The target was an anti-sigma factor, possibly a single domain of it.

Target sequence: MATVELRFSALPEHVRTARLVAAAVARRAGVDEAVLDEVRLAVGEACTRAVGLHQHVGITAPVKVSLIEEEKQFSIEVGDEAPHAVPGVKTSGDAVDELEAEEDEMGLAVISGLVDDVEVSAGEDGGLIRMTWPTASAVLPPI

Starting nanobody, numbered sequentially like the target: QVQLVESGGGLVQPGRSLRLSCAASGYTIEDALMAWYRQAPGKQRELVASIFVSGVTNYADSVKGRFTISRDNGKNTVYLQMNSLKPEDTAVYYCNVPYNNYWGQGTQVTVSS

Co-folded model of the target and the binder:
């Protein structure tokens, strides 16, 4: 098992780098070339969400992305430090907060449509989205 | 600081079309979920359309089939094509990044005979 951790400031411009690194590591881990576009898109959605949550709440801590290589699977974990609503509980507030809740739900649905194996956990200290793909046993050349 | 400038609004007759533009500066729209909102007088701002990083789009039921959100990453600009306009589409239209707490001045769309 090999793990690479990316930490980047919660700014939209860093999402592009996270997408590119994640795709490169996924290829080296043996993820099928046919799904690498889905890897890029799913990482993009997850990272954009995490950046947005940090900016909305005013959190200065970085967004964390873990790239976890195992023999038969590759996982990407995107973590944030924003407080998350418990499922079924909505925060009352102005229309902006309500609109963001609807778009957050849609964003998670988009990720679930791109990735078959998605786990979402959330709590007062932050959230985590774990995305997993199967891999071949072959070792890919370095990039 | 991020700036979003809406344009393309105007006064039009029912059944006509308009295309709104949202020019972004201070960041790259390719890496962000972008959305169009509207606010009619005396009403709360509502989501009209959104476009995700993946390119997936979402629309309010009231505009589905009539409005199309798109983006041109080369111009760092988001568009809203509004066809078959109705009087109830009259509002100030804003573009924004969801979770962002600042808003531009918007662009007025008025649909009237």

All structures and binding outcomes described here were computational predictions, not measurements.

## Mutant 1

In summary, Phe52Met/Tyr99Gly/Asn101His was a predicted setback. Neither the starting nanobody nor this CDR2 and CDR3 mutant could be placed reliably on the target, so contacts offered no explanation. The starting design remained the parent sequence.

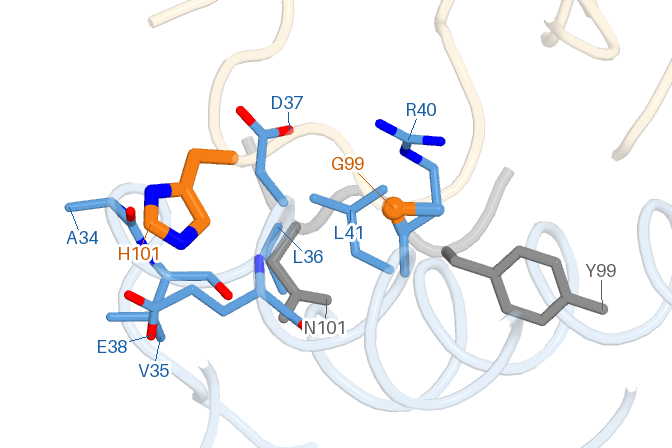
Tyr99Gly/Asn101His near target Glu38, Arg40 and Leu41, with the old binder overlaid on the new pose (old side chains gray, new orange, target residues blue). Only one of the repeated predictions is pictured each time, with dashes for its possible hydrogen bonds; a bond that most other predictions lack is treated as absent in the text.

## Mutant 2

The Asp31Asn/Asn58Ser/Tyr99Arg variant was predicted to bind worse. With one mutation in each CDR, it still lacked a dependable pose and was discarded.

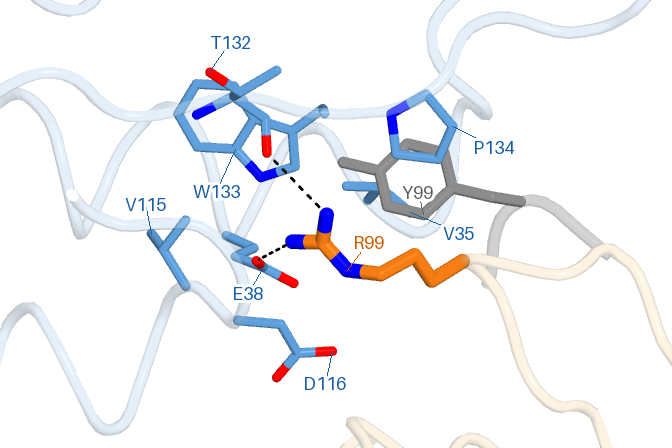
Tyr99Arg near target Glu38, Asp116 and Trp133, with the old binder overlaid on the new pose.

## Mutant 3

As a result of Tyr27Glu/Pro98Ile, predicted affinity was gained. A defined pose emerged, in which Ile98 of CDR3 lay against target Glu103, while Glu27 of CDR1 made no consistent contact. Replacing proline may have freed the loop backbone, but the two effects were not separated. Both mutations entered the parent sequence.

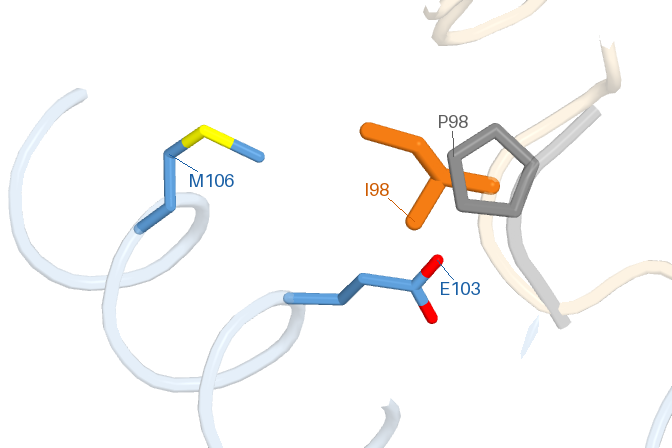
Pro98Ile with target Glu103 and Met106.

## Mutant 4

Leu33Ser amounted to a predicted improvement and was kept. In CDR1, leucine had rested on target Thr48, whereas serine only grazed Thr48 and Glu45, and binder Tyr99 lost its hydrogen bond to target Asp104. These losses did not explain the gain, although a smaller residue may have let the loops settle more comfortably.

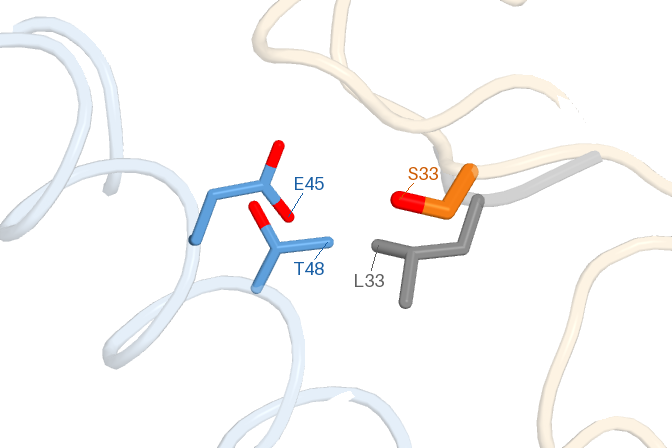
Leu33Ser with target Glu45 and Thr48.

## Mutant 5

The Val53Trp variant was expected to bind about as well as the parent sequence. In CDR2, valine had packed against target Glu45 and Thr48. Tryptophan spread across Arg19, Leu41, Gly44 and Glu45, retaining the backbone hydrogen bond to Glu45. However, binder Asp31 lost its salt bridge to target Arg19, and binder Ser54 left target Leu41, perhaps cancelling the benefit. Valine was retained.

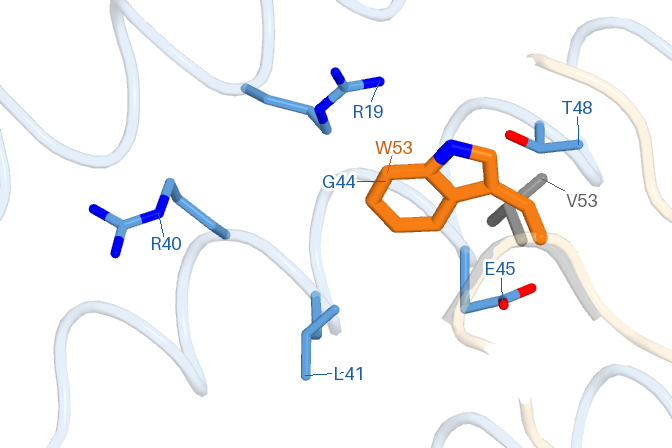
Val53Trp with target Arg19, Leu41, Gly44 and Glu45.

## Mutant 6

With Ile98Glu, predicted affinity fell sharply. The binder no longer had a reliable pose, and the mutation was rejected. A carboxylate was plausibly a poor substitute for the hydrocarbon that had lain against acidic target Glu103.

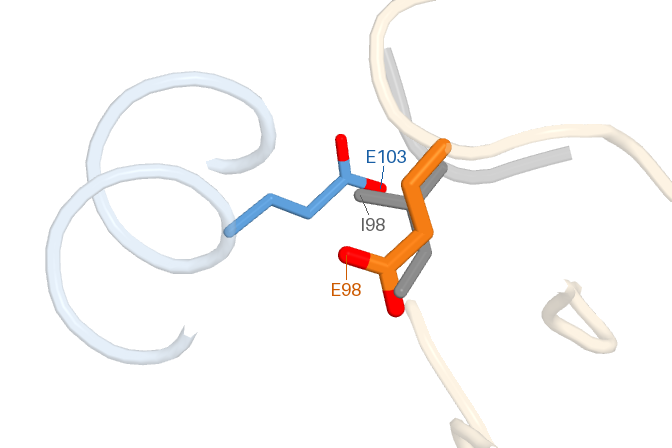
Ile98Glu with target Glu103.

## Mutant 7

Overall, Val53Pro/Asn101Gly was a computed setback and was not kept. Proline, which has no amide hydrogen to donate, contacted target Leu41 but lacked valine's backbone bond to Glu45. In CDR3, glycine gave up the contact of Asn101 with target His56. Binder Asp31 also lost its salt bridge to target Arg16, and binder Phe52 its packing on target Gly107. Either mutation could have been responsible.

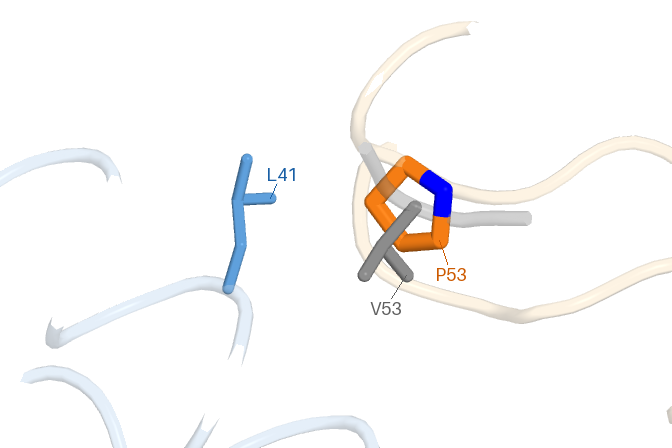
Val53Pro with target Leu41, the old binder overlaid on the new pose.

## Mutant 8

The Val53Ala variant was modelled as a weaker binder and was discarded. Alanine merely brushed target Leu41. Valine's packing and backbone hydrogen bond disappeared, as did the salt bridge from binder Asp31 to target Arg16. Position 53 apparently needed enough bulk to seat CDR2 against Glu45.

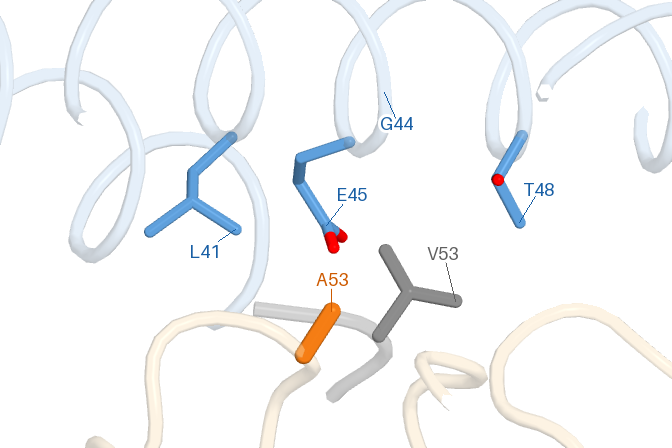
Val53Ala with target Leu41, Gly44, Glu45 and Thr48.

## Mutant 9

Ile98Asn caused a large loss of predicted affinity. As with glutamate, no dependable pose remained. Because asparagine is neutral, charge repulsion alone could not account for both results, and the loss of isoleucine's nonpolar bulk beside target Glu103 was the likelier common cause. Isoleucine stayed.

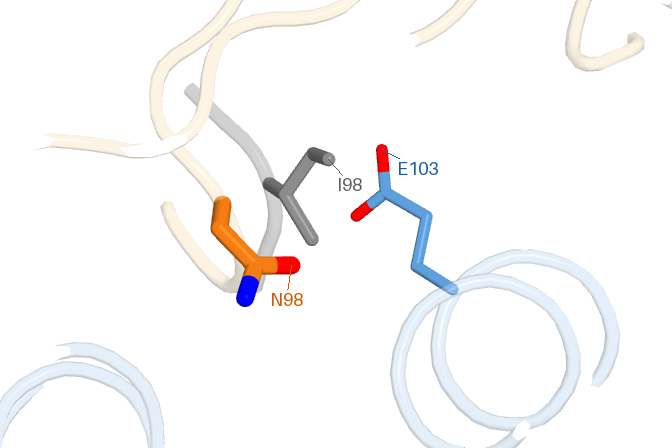
Ile98Asn with target Glu103.

## Mutant 10

Taken together, Ser33His/Ser50Met/Ile98Arg was a major predicted setback. Binder His33 hydrogen-bonded to target Glu45, which serine had only grazed, and CDR2 position 50 shifted from target Met106 to Glu103. Binder Arg98 kept the packing on Glu103 and bonded to its backbone, while Tyr99 regained its bond to target Asp104. Yet binder Val53 stopped packing against Glu45, suggesting that the longer side chains had disturbed the fit despite the added hydrogen bonds. None was kept.

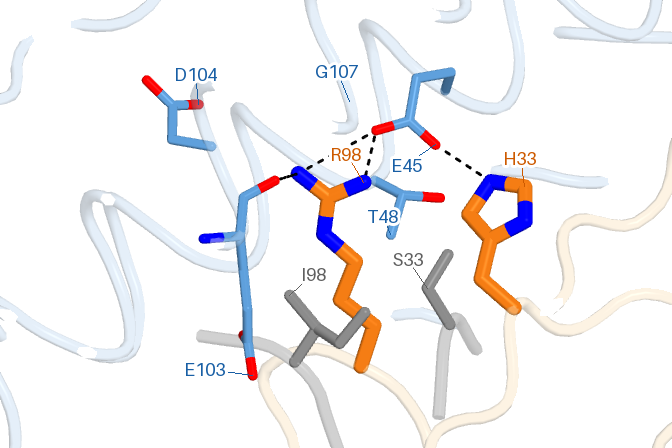
Ile98Arg/Ser33His with target Glu45, Thr48, Glu103 and Asp104.

## Mutant 11

The Ser50Met/Ile98Ser variant was predicted to bind less well and was set aside. Binder Met50 reached target Glu103 as well as Met106, but Ser98 made only glancing contact with target Gly52 and Glu103. Binder Val53 again lost its packing on target Glu45. The result fitted a preference for isoleucine at 98, although methionine may also have contributed.

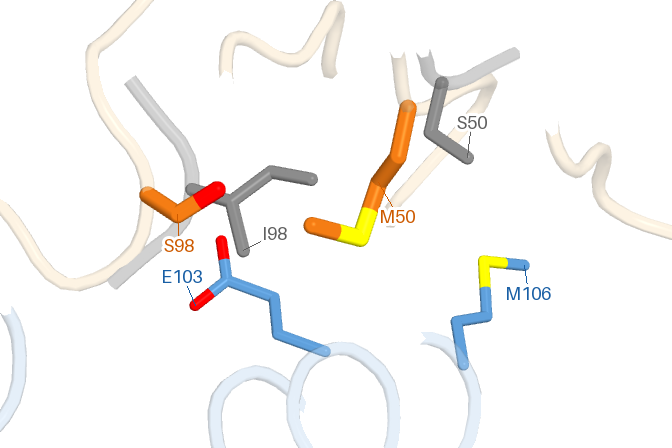
Ser50Met/Ile98Ser with target Glu103 and Met106.

## Mutant 12

Following Asp31Gln/Ser54Asp, much of the predicted affinity was lost. Binder Asp31 had formed salt bridges with target Arg16 and Arg19, while Ser54 had packed on target Leu41 and Glu45, bonding to the latter through both backbone and side chain. The mutant had no reliable pose and was rejected. Removing one favorable charge and placing another beside Glu45 were both plausible causes.

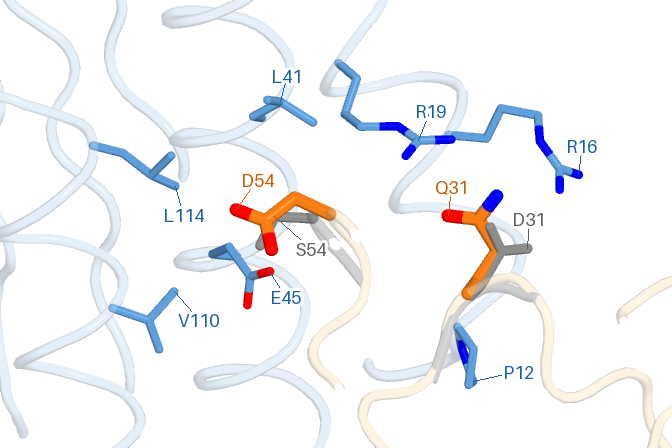
Ser54Asp/Asp31Gln with target Arg16, Arg19, Leu41 and Glu45, the variant overlaid on the earlier pose.

## Mutant 13

On balance, Glu27Tyr/Ile29Leu/Val53Trp was a large predicted improvement, and it became the parent sequence. Binder Trp53 covered the same target residues as in mutant 5. In CDR1, the restored Tyr27 lightly touched target Gln55, while position 29 still made no stable contact. Binder Asn100 gained a backbone hydrogen bond to target His56. The binder lost the Asp31 salt bridge to target Arg19, along with the packing of framework Gln44 and Leu47 on target Ala95 and Glu102, respectively.

Since Val53Trp alone had been neutral, the gain appeared to require one or both CDR1 mutations, perhaps by adjusting the loops around the tryptophan.

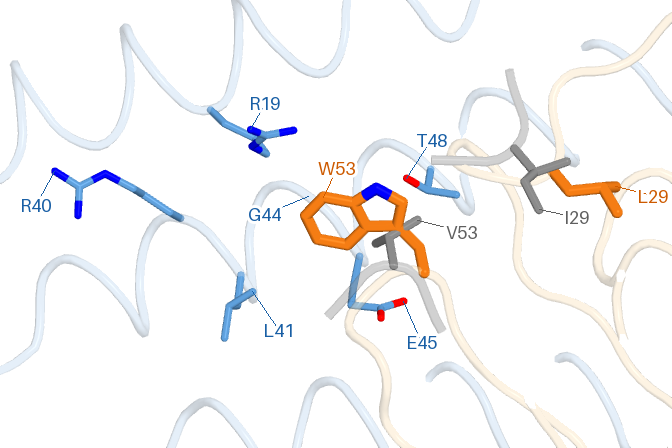
Val53Trp/Ile29Leu with target Arg19, Leu41, Gly44 and Glu45.

## Mutant 14

The Ala32Ser/Val56Lys variant was expected to bind more weakly and was dropped. CDR1 Ser32 added a faint contact with target Thr48, and CDR2 Lys56 rested on target Val110, as valine had. A charged residue may have suited that nonpolar surface less well, but its effect was not isolated.

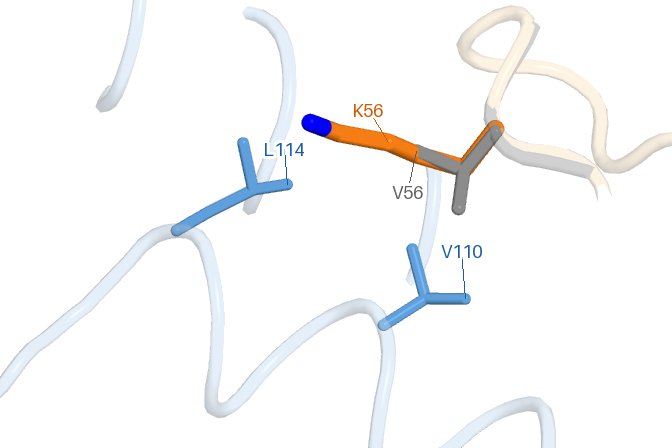
Val56Lys with target Val110 and Leu114.

## Mutant 15

As a result of Trp53Arg/Val56Lys/Asn101Asp, predicted affinity dropped steeply, and no trustworthy pose remained. The mutations replaced the broad tryptophan surface, repeated the lysine at target Val110, and put a negative charge where binder Asn101 had touched target His56 and hydrogen-bonded to Glu100. Any of these could have contributed, and none was kept.

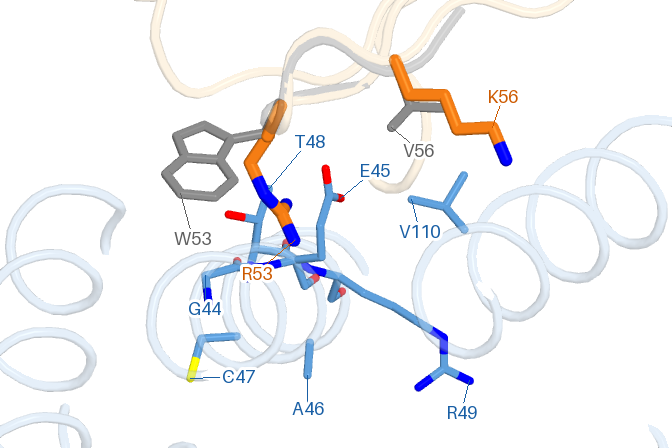
Trp53Arg/Val56Lys with target Gly44, Glu45, Thr48 and Val110, the variant overlaid on the earlier pose.

## Design principles

The best design was mutant 13, which differed from the start by Ile29Leu/Leu33Ser/Val53Trp/Pro98Ile. It was predicted to bind far better, with a confidently modelled interface.

Final sequence: QVQLVESGGGLVQPGRSLRLSCAASGYTLEDASMAWYRQAPGKQRELVASIFWSGVTNYADSVKGRFTISRDNGKNTVYLQMNSLKPEDTAVYYCNVIYNNYWGQGTQVTVSS

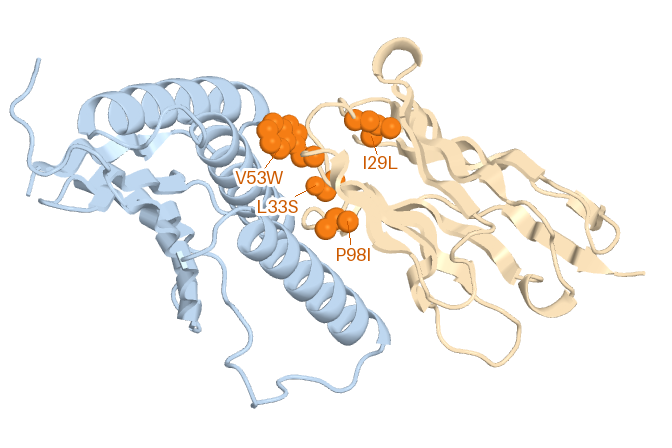
The final complex, with the target pale blue, the binder pale orange and side chains differing from the start as orange spheres.

The predictions favored a binder that covered a largely helical target surface. In CDR2, position 53 needed nonpolar bulk, valine or tryptophan, with a backbone bond to target Glu45, which binder Ser54 also engaged. Binder Phe52 covered target Met106, Gly107 and Val110, with binder Val56 also on Val110. In CDR3, isoleucine was preferred at 98 against target Glu103, while Tyr99 packed on target Arg49 and Gly52, and Asn100 and Asn101 bonded to target Gln55, His56 and Glu100. Framework Tyr37, Arg45, Leu47 and Trp103 together covered target Leu99, Glu103 and Met106. In CDR1, small serine was favored over leucine at 33.

The predictions most clearly disfavored glutamate or asparagine at binder position 98 and alanine at 53. Evidence from combined mutations also argued, less firmly, against methionine at 50, proline at 53, and new charges at 53, 54, 56 or 101.